Nanobody design against fish profilin

The target was profilin, a small actin-binding protein, from a teleost fish. Its site was largely helical, combining nonpolar and aromatic side chains (Tyr6, Met128, Met132, Tyr135) with charged ones (Arg13, Asp130, Asp131, Lys138).

Target sequence: MSWIGYVTSLMDRGYTVDAAIVGCLTGQESVWAAHPGGDFERITPHEIQRLLIKDRGELFSNGLTLANTKCTVLRDRLNEDGVFTMDLRTKGTELQPDTFNICVGKSGQALVLVKGKKDVHGGKLNPMVDDMAAYLRKANL

Starting nanobody: QVQLVESGGGLVQVGGSLRLSCVVSGSLDSRSVMGWYRQAPGKRREMVADIAGRYIKIYAGSVKGRFTISRDNAKKTSYLQMNNVKPEDTGVYYCRLLQSGEYWGQGTQVTVSS

Predicted structure:
């Protein structure tokens, strides 16, 4: 099964603008597939590692980046059994003043990332991300 | 006790359409994976399409753009809409449900004639 098929499924919902599946095992962090031409193609191993740091309070205090785009952490339940999601919002810049919600979901070996279109609430992203992460877990990924 | 019953198989001409249905008796978890698999003579059973929960649809490359999986949780039914069928689509189609356990239907034959 091609990893791009998983990304296509995330993009087919009509309210997403970017999506990626990234490997998150220690020492193997990388983008497995991302929406062609989207920013998530350029997520770095360091950015993946930072999503997974043990000190979750540090993420709330200092934020993080995805493909060099600054994000704030809105809610962090990434390590919470039965949930495994984290909600982010991009920070606006002069060149891109709009903000976008991002949901991150965790499986056994991967993170699922989805960026909503402008004005799409994070709560709309959560069920889709949760379904994909659960699907990957059922496949031992 | 969960049982799956496929229907809608049969003979279809190349380029034609066919819709398969799979009805679940017993409990259906709304976050389950429902799928369609197929097996041609002398080949391994292969995934055709999965629908995971409400939002995720995954297709084999050979059927993408031609087949559509859907589910109706109120009717406890999954559907496989097969369009523009090809001789290579001939085989026995099995419904699969993955939730607290894995369940398979008995299969329905699809034969694509030229």
């Amino acid at each position: 099964m091609s990893w791009i098929g998983y990304v296509t499924s995330l993009m087919d919902r009509g309210y997403t603008v970017d999506a990626a599946i990234v490997g998150c095992l220690t020492g193997q962090e990388s983008v497995w597939a991302a929406h062609p031409g989207g920013d998530f193609e350029r997520i770095t191993p360091h950015e993946i590692q930072r999503l997974l740091i043990k000190d979750r309070g540090e993420l709330f205090s200092n934020g993080l980046t995805l493909a060099n785009t600054k994000c704030t952490v809105l809610r962090d339940r990434l390590n919470e059994d039965g949930v495994f999601t984290m909600d982010l919002r991009t920070k606006g810049t002069e060149l891109q003043p709009d903000t976008f919600n991002i949901c991150v979901g965790k499986s056994g070996q991967a993170l699922v990332l989805v960026k909503g279109k402008k004005d799409v609430h994070g709560g709309k992203l959560n069920p889709m991300v949760d379904d994909m992460a659960a699907y990957l877990r059922k496949a031992n990924l | 006790q969960v049982q799956l019953v496929e229907s809608g198989g049969g003979l279809v001409q190349v380029g034609g359409s066919l819709r398969l249905s799979c009805v679940v008796s017993g409990s259906l978890d709304s976050r389950s994976v429902m799928g369609w698999y197929r097996q041609a003579p002398g080949k391994r059973r292969e995934m055709v399409a999965d629908i995971a929960g409400r939002y995720i649809k995954i297709y084999a490359g050979s059927v993408k753009g031609r087949f559509t999986i859907s589910r109706d949780n109120a009717k406890k039914t999954s559907y496989l809409q097969m369009n523009n069928v090809k001789p290579e689509d001939t085989g026995v189609y099995y419904c699969r449900l993955l939730q607290s356990g894995e369940y398979w239907g008995q299969g329905t034959q699809v034969t694509v004639s030229s």

All structures and outcomes here were computed, and none was checked by experiment. Numbering runs sequentially along each chain, without an antibody scheme.

The starting binder relied mainly on its CDR2 loop, including positions 50 to 58, with help from Arg31 and Val33 in CDR1 and Leu98 in CDR3. Each candidate was built on the incumbent, the best design so far.

The first candidate tried Arg31Lys/Ala52Lys/Gly53Asp, and predicted binding dropped sharply. No reliable pose emerged. The binder's Arg31 had formed a salt bridge with target Asp130, and Ala52 had rested on target Tyr135. Position 53 had grazed target Asp131, so an acid there may have been repelled.

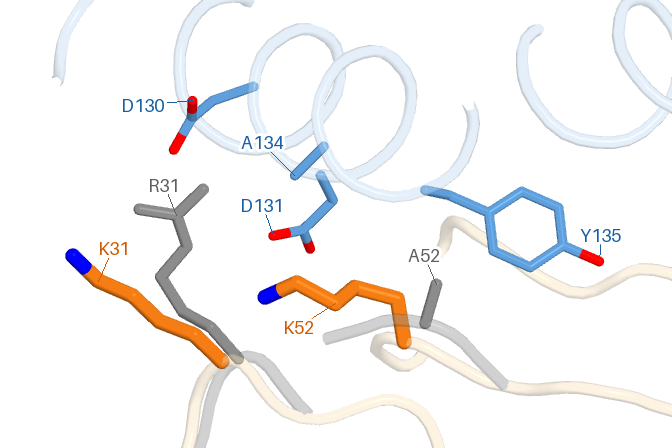
Ala52Lys and Arg31Lys overlaid on the earlier pose near target Asp130 and Tyr135, with old side chains gray, new ones orange and target residues blue. These views use one predicted model apiece and draw its polar contacts as dashes; the text follows the consensus of the predictions, so the two can differ.

The next change was Asp50Tyr/Ala52Asp, and the modelled hold was far looser, with no dependable pose. Binder Asp50 had hydrogen-bonded to target Tyr135, which Ala52 also touched. Replacing that partner while setting a charge against the ring plausibly spoiled the fit.

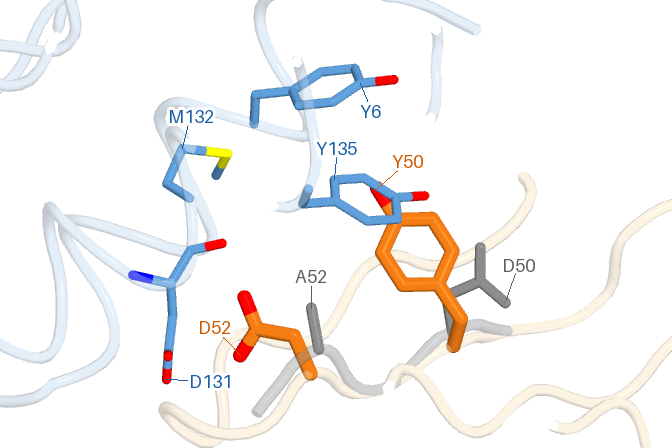
Asp50Tyr/Ala52Asp overlaid on the earlier pose, near target Asp131 and Tyr135.

Predicted binding strength for Ala52Tyr/Gly53Lys seemed lower than the incumbent's. The new tyrosine reached target Asp131, Ala134 and Lys138 as well as Tyr135, and the lysine formed a salt bridge with Asp131. However, binder Arg54 lost its backbone hydrogen bond to Asp131, and binder Tyr55 left target Pro127 and Met128. The gains apparently came at the cost of the loop's seating.

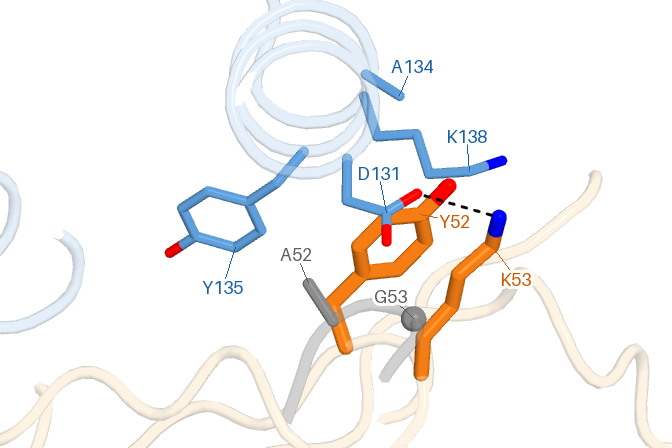
Ala52Tyr/Gly53Lys beside target Asp131, Ala134, Tyr135 and Lys138.

With Asp50Pro/Tyr55Asp, binding fell steeply in the model, and the pose was uncertain. Proline could not supply Asp50's hydrogen bond. Aspartate removed the ring that had lain against target Arg13, Pro127 and Met128, and put a like charge near target Asp131.

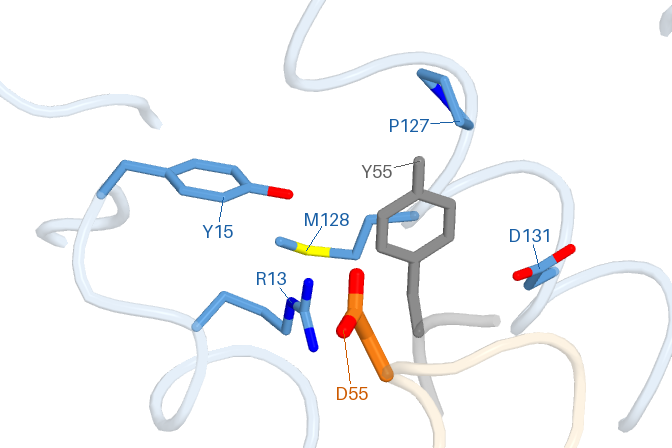
Tyr55Asp overlaid on the earlier pose, near target Arg13, Pro127, Met128 and Asp131.

The change Ile58Leu/Ser100Gly left the predicted hold neither tighter nor looser, and was not kept. Leucine preserved isoleucine's packing on target Tyr6 and Tyr135 but lost target Met1. Position 100 in CDR3 made no lasting contact in either form.

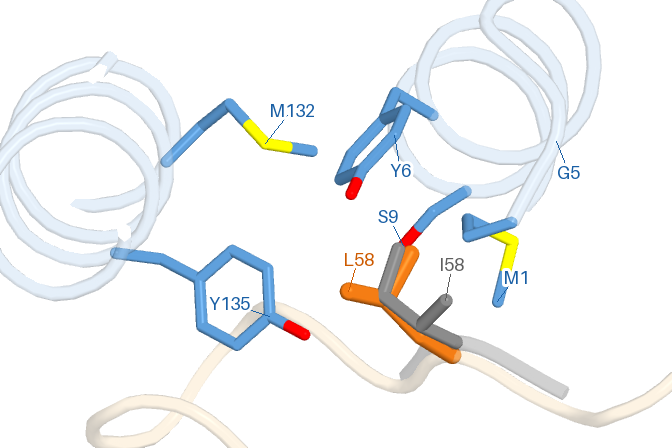
Ile58Leu beside target Met1, Tyr6 and Tyr135.

For Ile58Leu/Tyr59Ile, computed binding seemed weaker than the incumbent's. Leucine behaved as before, while Ile59 only brushed target Met1. Comparison with the previous candidate cast suspicion on the loss of binder Tyr59. It had made no steady target contact, so it may have supported the nanobody's own structure.

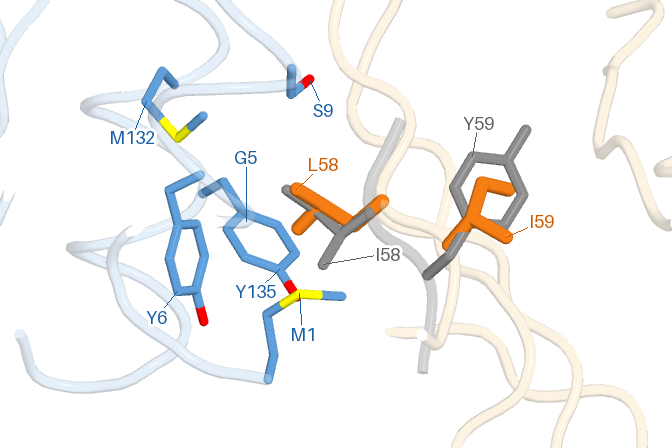
Ile58Leu/Tyr59Ile near target Met1, Tyr6 and Tyr135.

Asp50Phe/Ala52Phe was tried next, and predicted binding dropped heavily, leaving no trustworthy pose. Both original residues had touched target Tyr135. Aromatic rings can stack well, but this pair added much bulk and gave up a hydrogen bond.

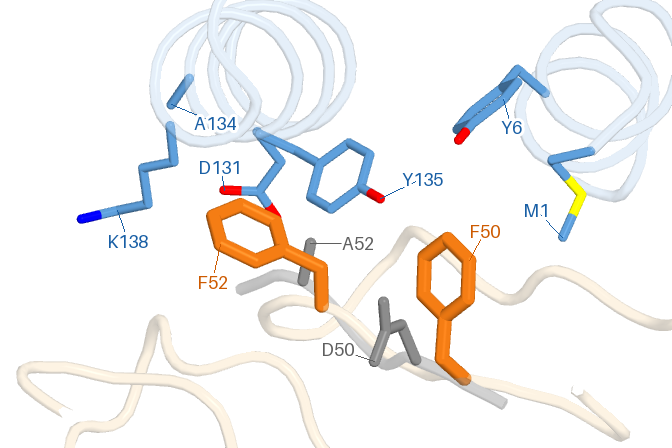
Ala52Phe/Asp50Phe near target Tyr6, Asp131 and Tyr135.

Under Ala52Ile/Ile58Trp, the modelled hold became much looser and the binder could not be placed with confidence. Both changes enlarged side chains touching target Tyr135, and Ile58 had also fitted against target Met1 and Tyr6. Crowding was a possible cause.

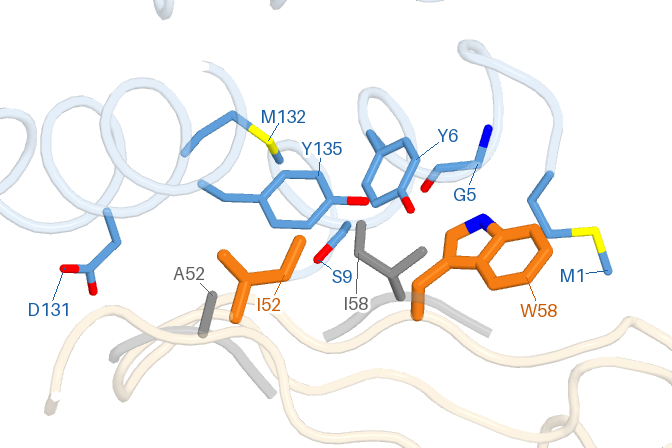
Ile58Trp/Ala52Ile near target Met1, Tyr6 and Tyr135.

Predicted strength for Arg31Gln/Val33Ile/Lys57Ile seemed far below the incumbent's, with no settled pose. Neutral glutamine could not keep the salt bridge to target Asp130, and Ile33 added bulk beside target Tyr135. Binder Lys57 had bonded to target Ser9 through a backbone group, so the effect of replacing its side chain was less clear.

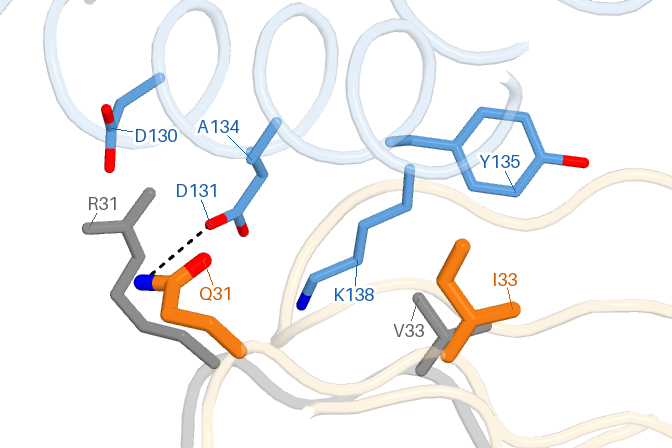
Arg31Gln/Val33Ile near target Asp130, Tyr135 and Lys138.

With Ile56Phe/Tyr59Gly/Leu98Phe, computed binding fell a long way and the pose became unreliable. Binder Ile56 had packed against target Asp131 and Met132, and Leu98 against target Lys138. Neither new ring could be blamed individually, especially as binder Tyr59 was removed again.

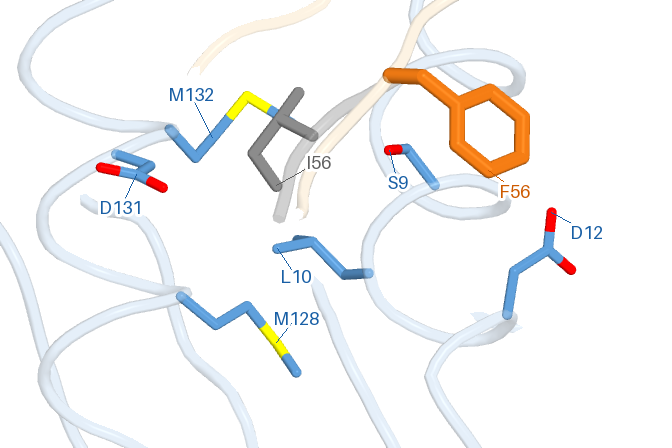
Ile56Phe overlaid on the earlier pose, near target Ser9, Asp131 and Met132.

The change Ala52Val/Tyr55Asn made the expected hold far looser, with no convincing placement. Valine added branching against target Tyr135, while small, polar asparagine probably could not cover target Pro127 and Met128 as the tyrosine had.

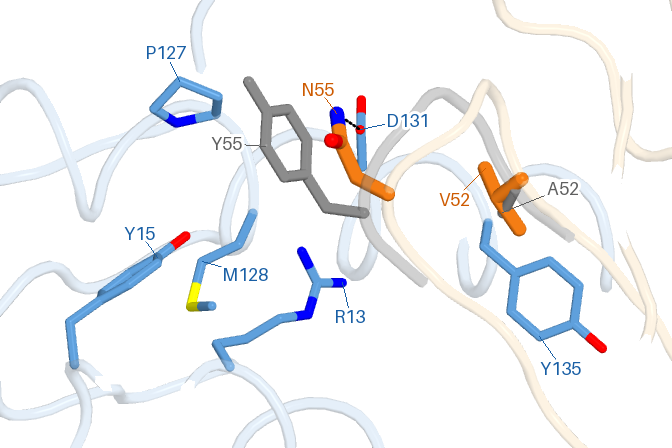
Tyr55Asn/Ala52Val near target Arg13, Pro127, Met128 and Tyr135.

Binding for Tyr55Trp/Lys57Pro seemed much weaker than the incumbent's in the model, which found no credible pose. Tryptophan kept an aromatic face but altered its shape. Proline restricts the backbone and lacks an amide hydrogen, so it may have disrupted the bond from position 57 to target Ser9.

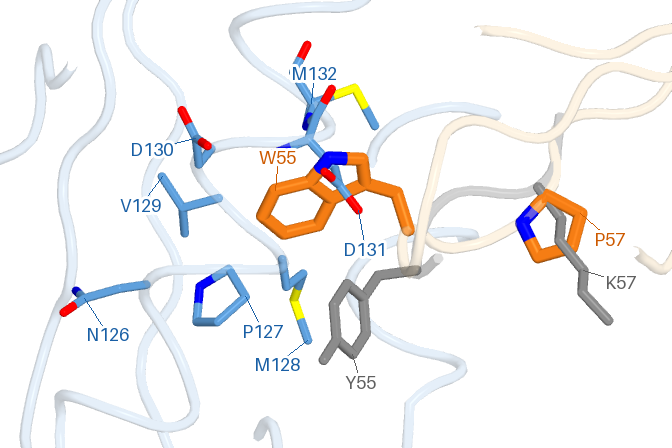
Tyr55Trp/Lys57Pro overlaid on the earlier pose, near target Pro127, Met128 and Asp131.

Val33Thr/Lys57Arg/Ile58Leu came next, and predicted binding rose, making this the incumbent. Threonine, similar in shape to valine, still touched target Tyr135, and leucine packed on target Tyr6 and Tyr135. Arginine kept the backbone bond to target Ser9 but brought its positive charge close to target Arg13. These contacts did not explain the gain.

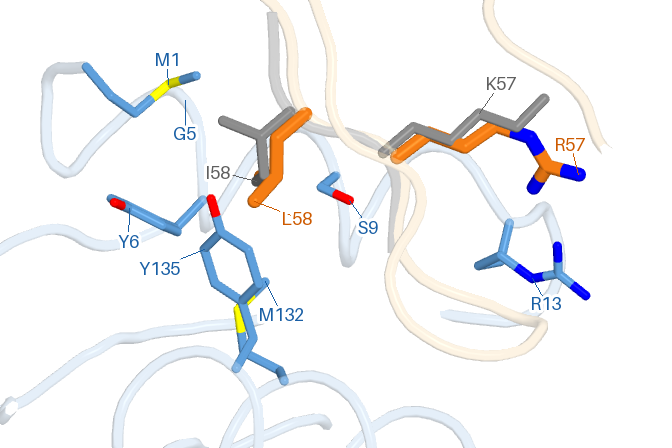
Ile58Leu/Lys57Arg near target Tyr6, Ser9, Arg13 and Tyr135.

After Ala52Gly/Ile56Met/Arg57Lys, the modelled hold was far looser and the pose doubtful. Lysine merely restored the starting residue. Glycine removed the methyl group touching target Tyr135, and methionine put a more flexible chain by target Asp131 and Met132. Either might have unsettled the loop.

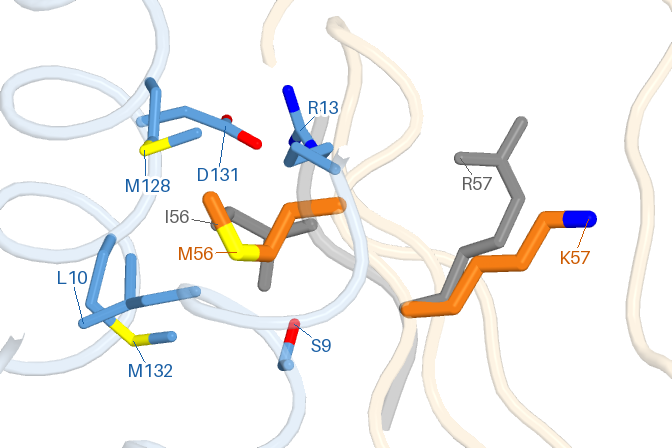
Ile56Met/Arg57Lys near target Ser9, Arg13, Asp131 and Met132.

Predicted strength for Met34Leu/Ile56Tyr seemed higher than the incumbent's, and both changes were kept. Tyrosine retained the packing on target Asp131 and Met132, extended it to Ser9 and Tyr135, and hydrogen-bonded to Ser9. Binder Arg57 lost its own bond to that serine, but binder Tyr55 gained a backbone bond to target Arg13, and Leu58 reached target Met1.

A ring with a hydroxyl appeared to suit this mixed polar and nonpolar patch. The earlier phenylalanine lacked that group, though it had come with different companion changes. Position 34 in CDR1 had no steady target contact before or after, but an indirect contribution remained possible.

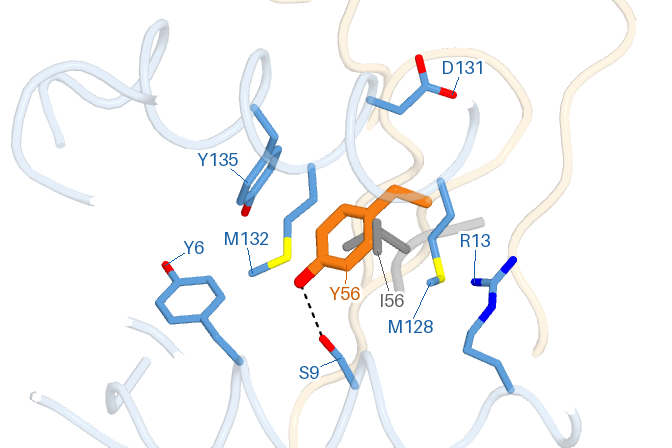
Ile56Tyr beside target Ser9, Asp131, Met132 and Tyr135.

Arg57Phe/Leu98Val was tried, and binding rose in the model, so it became the incumbent. Phenylalanine packed against target Arg13, where arginine had presented a like charge. Exchanging repulsion for a ring against a cation was a plausible benefit, although it was not tested alone. The smaller valine kept leucine's contact with target Lys138.

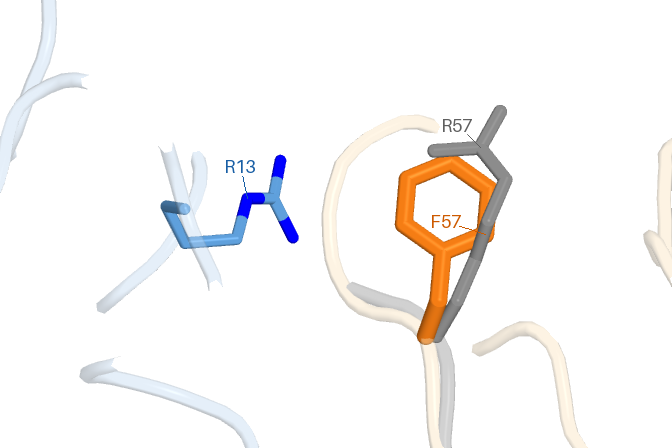
Arg57Phe beside target Arg13.

This design was the best overall, with far stronger predicted binding than the start and a confidently modelled interface. It carried Val33Thr/Met34Leu/Ile56Tyr/Lys57Phe/Ile58Leu/Leu98Val. Its Arg31 formed salt bridges with target Asp130 and Asp131, despite lying near target Arg137, and its framework Lys64 paired with target Asp12.

Final nanobody: QVQLVESGGGLVQVGGSLRLSCVVSGSLDSRSTLGWYRQAPGKRREMVADIAGRYYFLYAGSVKGRFTISRDNAKKTSYLQMNNVKPEDTGVYYCRLVQSGEYWGQGTQVTVSS

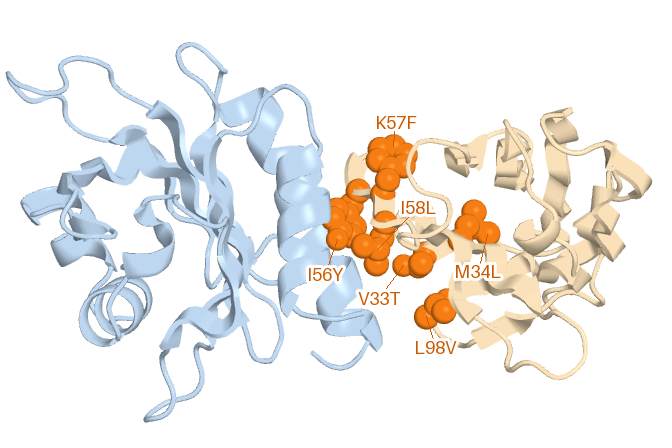
The whole final complex, with the target pale blue, the binder pale orange and side chains that differ from the start as orange spheres.

Overall, the predictions favored a binder that surrounded target Tyr135 with hydrogen-bonding Asp50, small Ala52, compact Thr33 and aliphatic Leu58. They favored tyrosine at 55 over target Pro127 and Met128, tyrosine at 56 reaching target Ser9, and a neutral ring at 57 against target Arg13. Arginine at 31 complemented the target's acidic pair, and a modest aliphatic residue at 98 met target Lys138.

The predictions argued against replacing binder Asp50, Ala52, Tyr55 or Tyr59, against proline in CDR2, and against adding contacts at the expense of that loop's backbone hydrogen bonds. Because every candidate combined changes, these preferences remained inferences about the individual positions.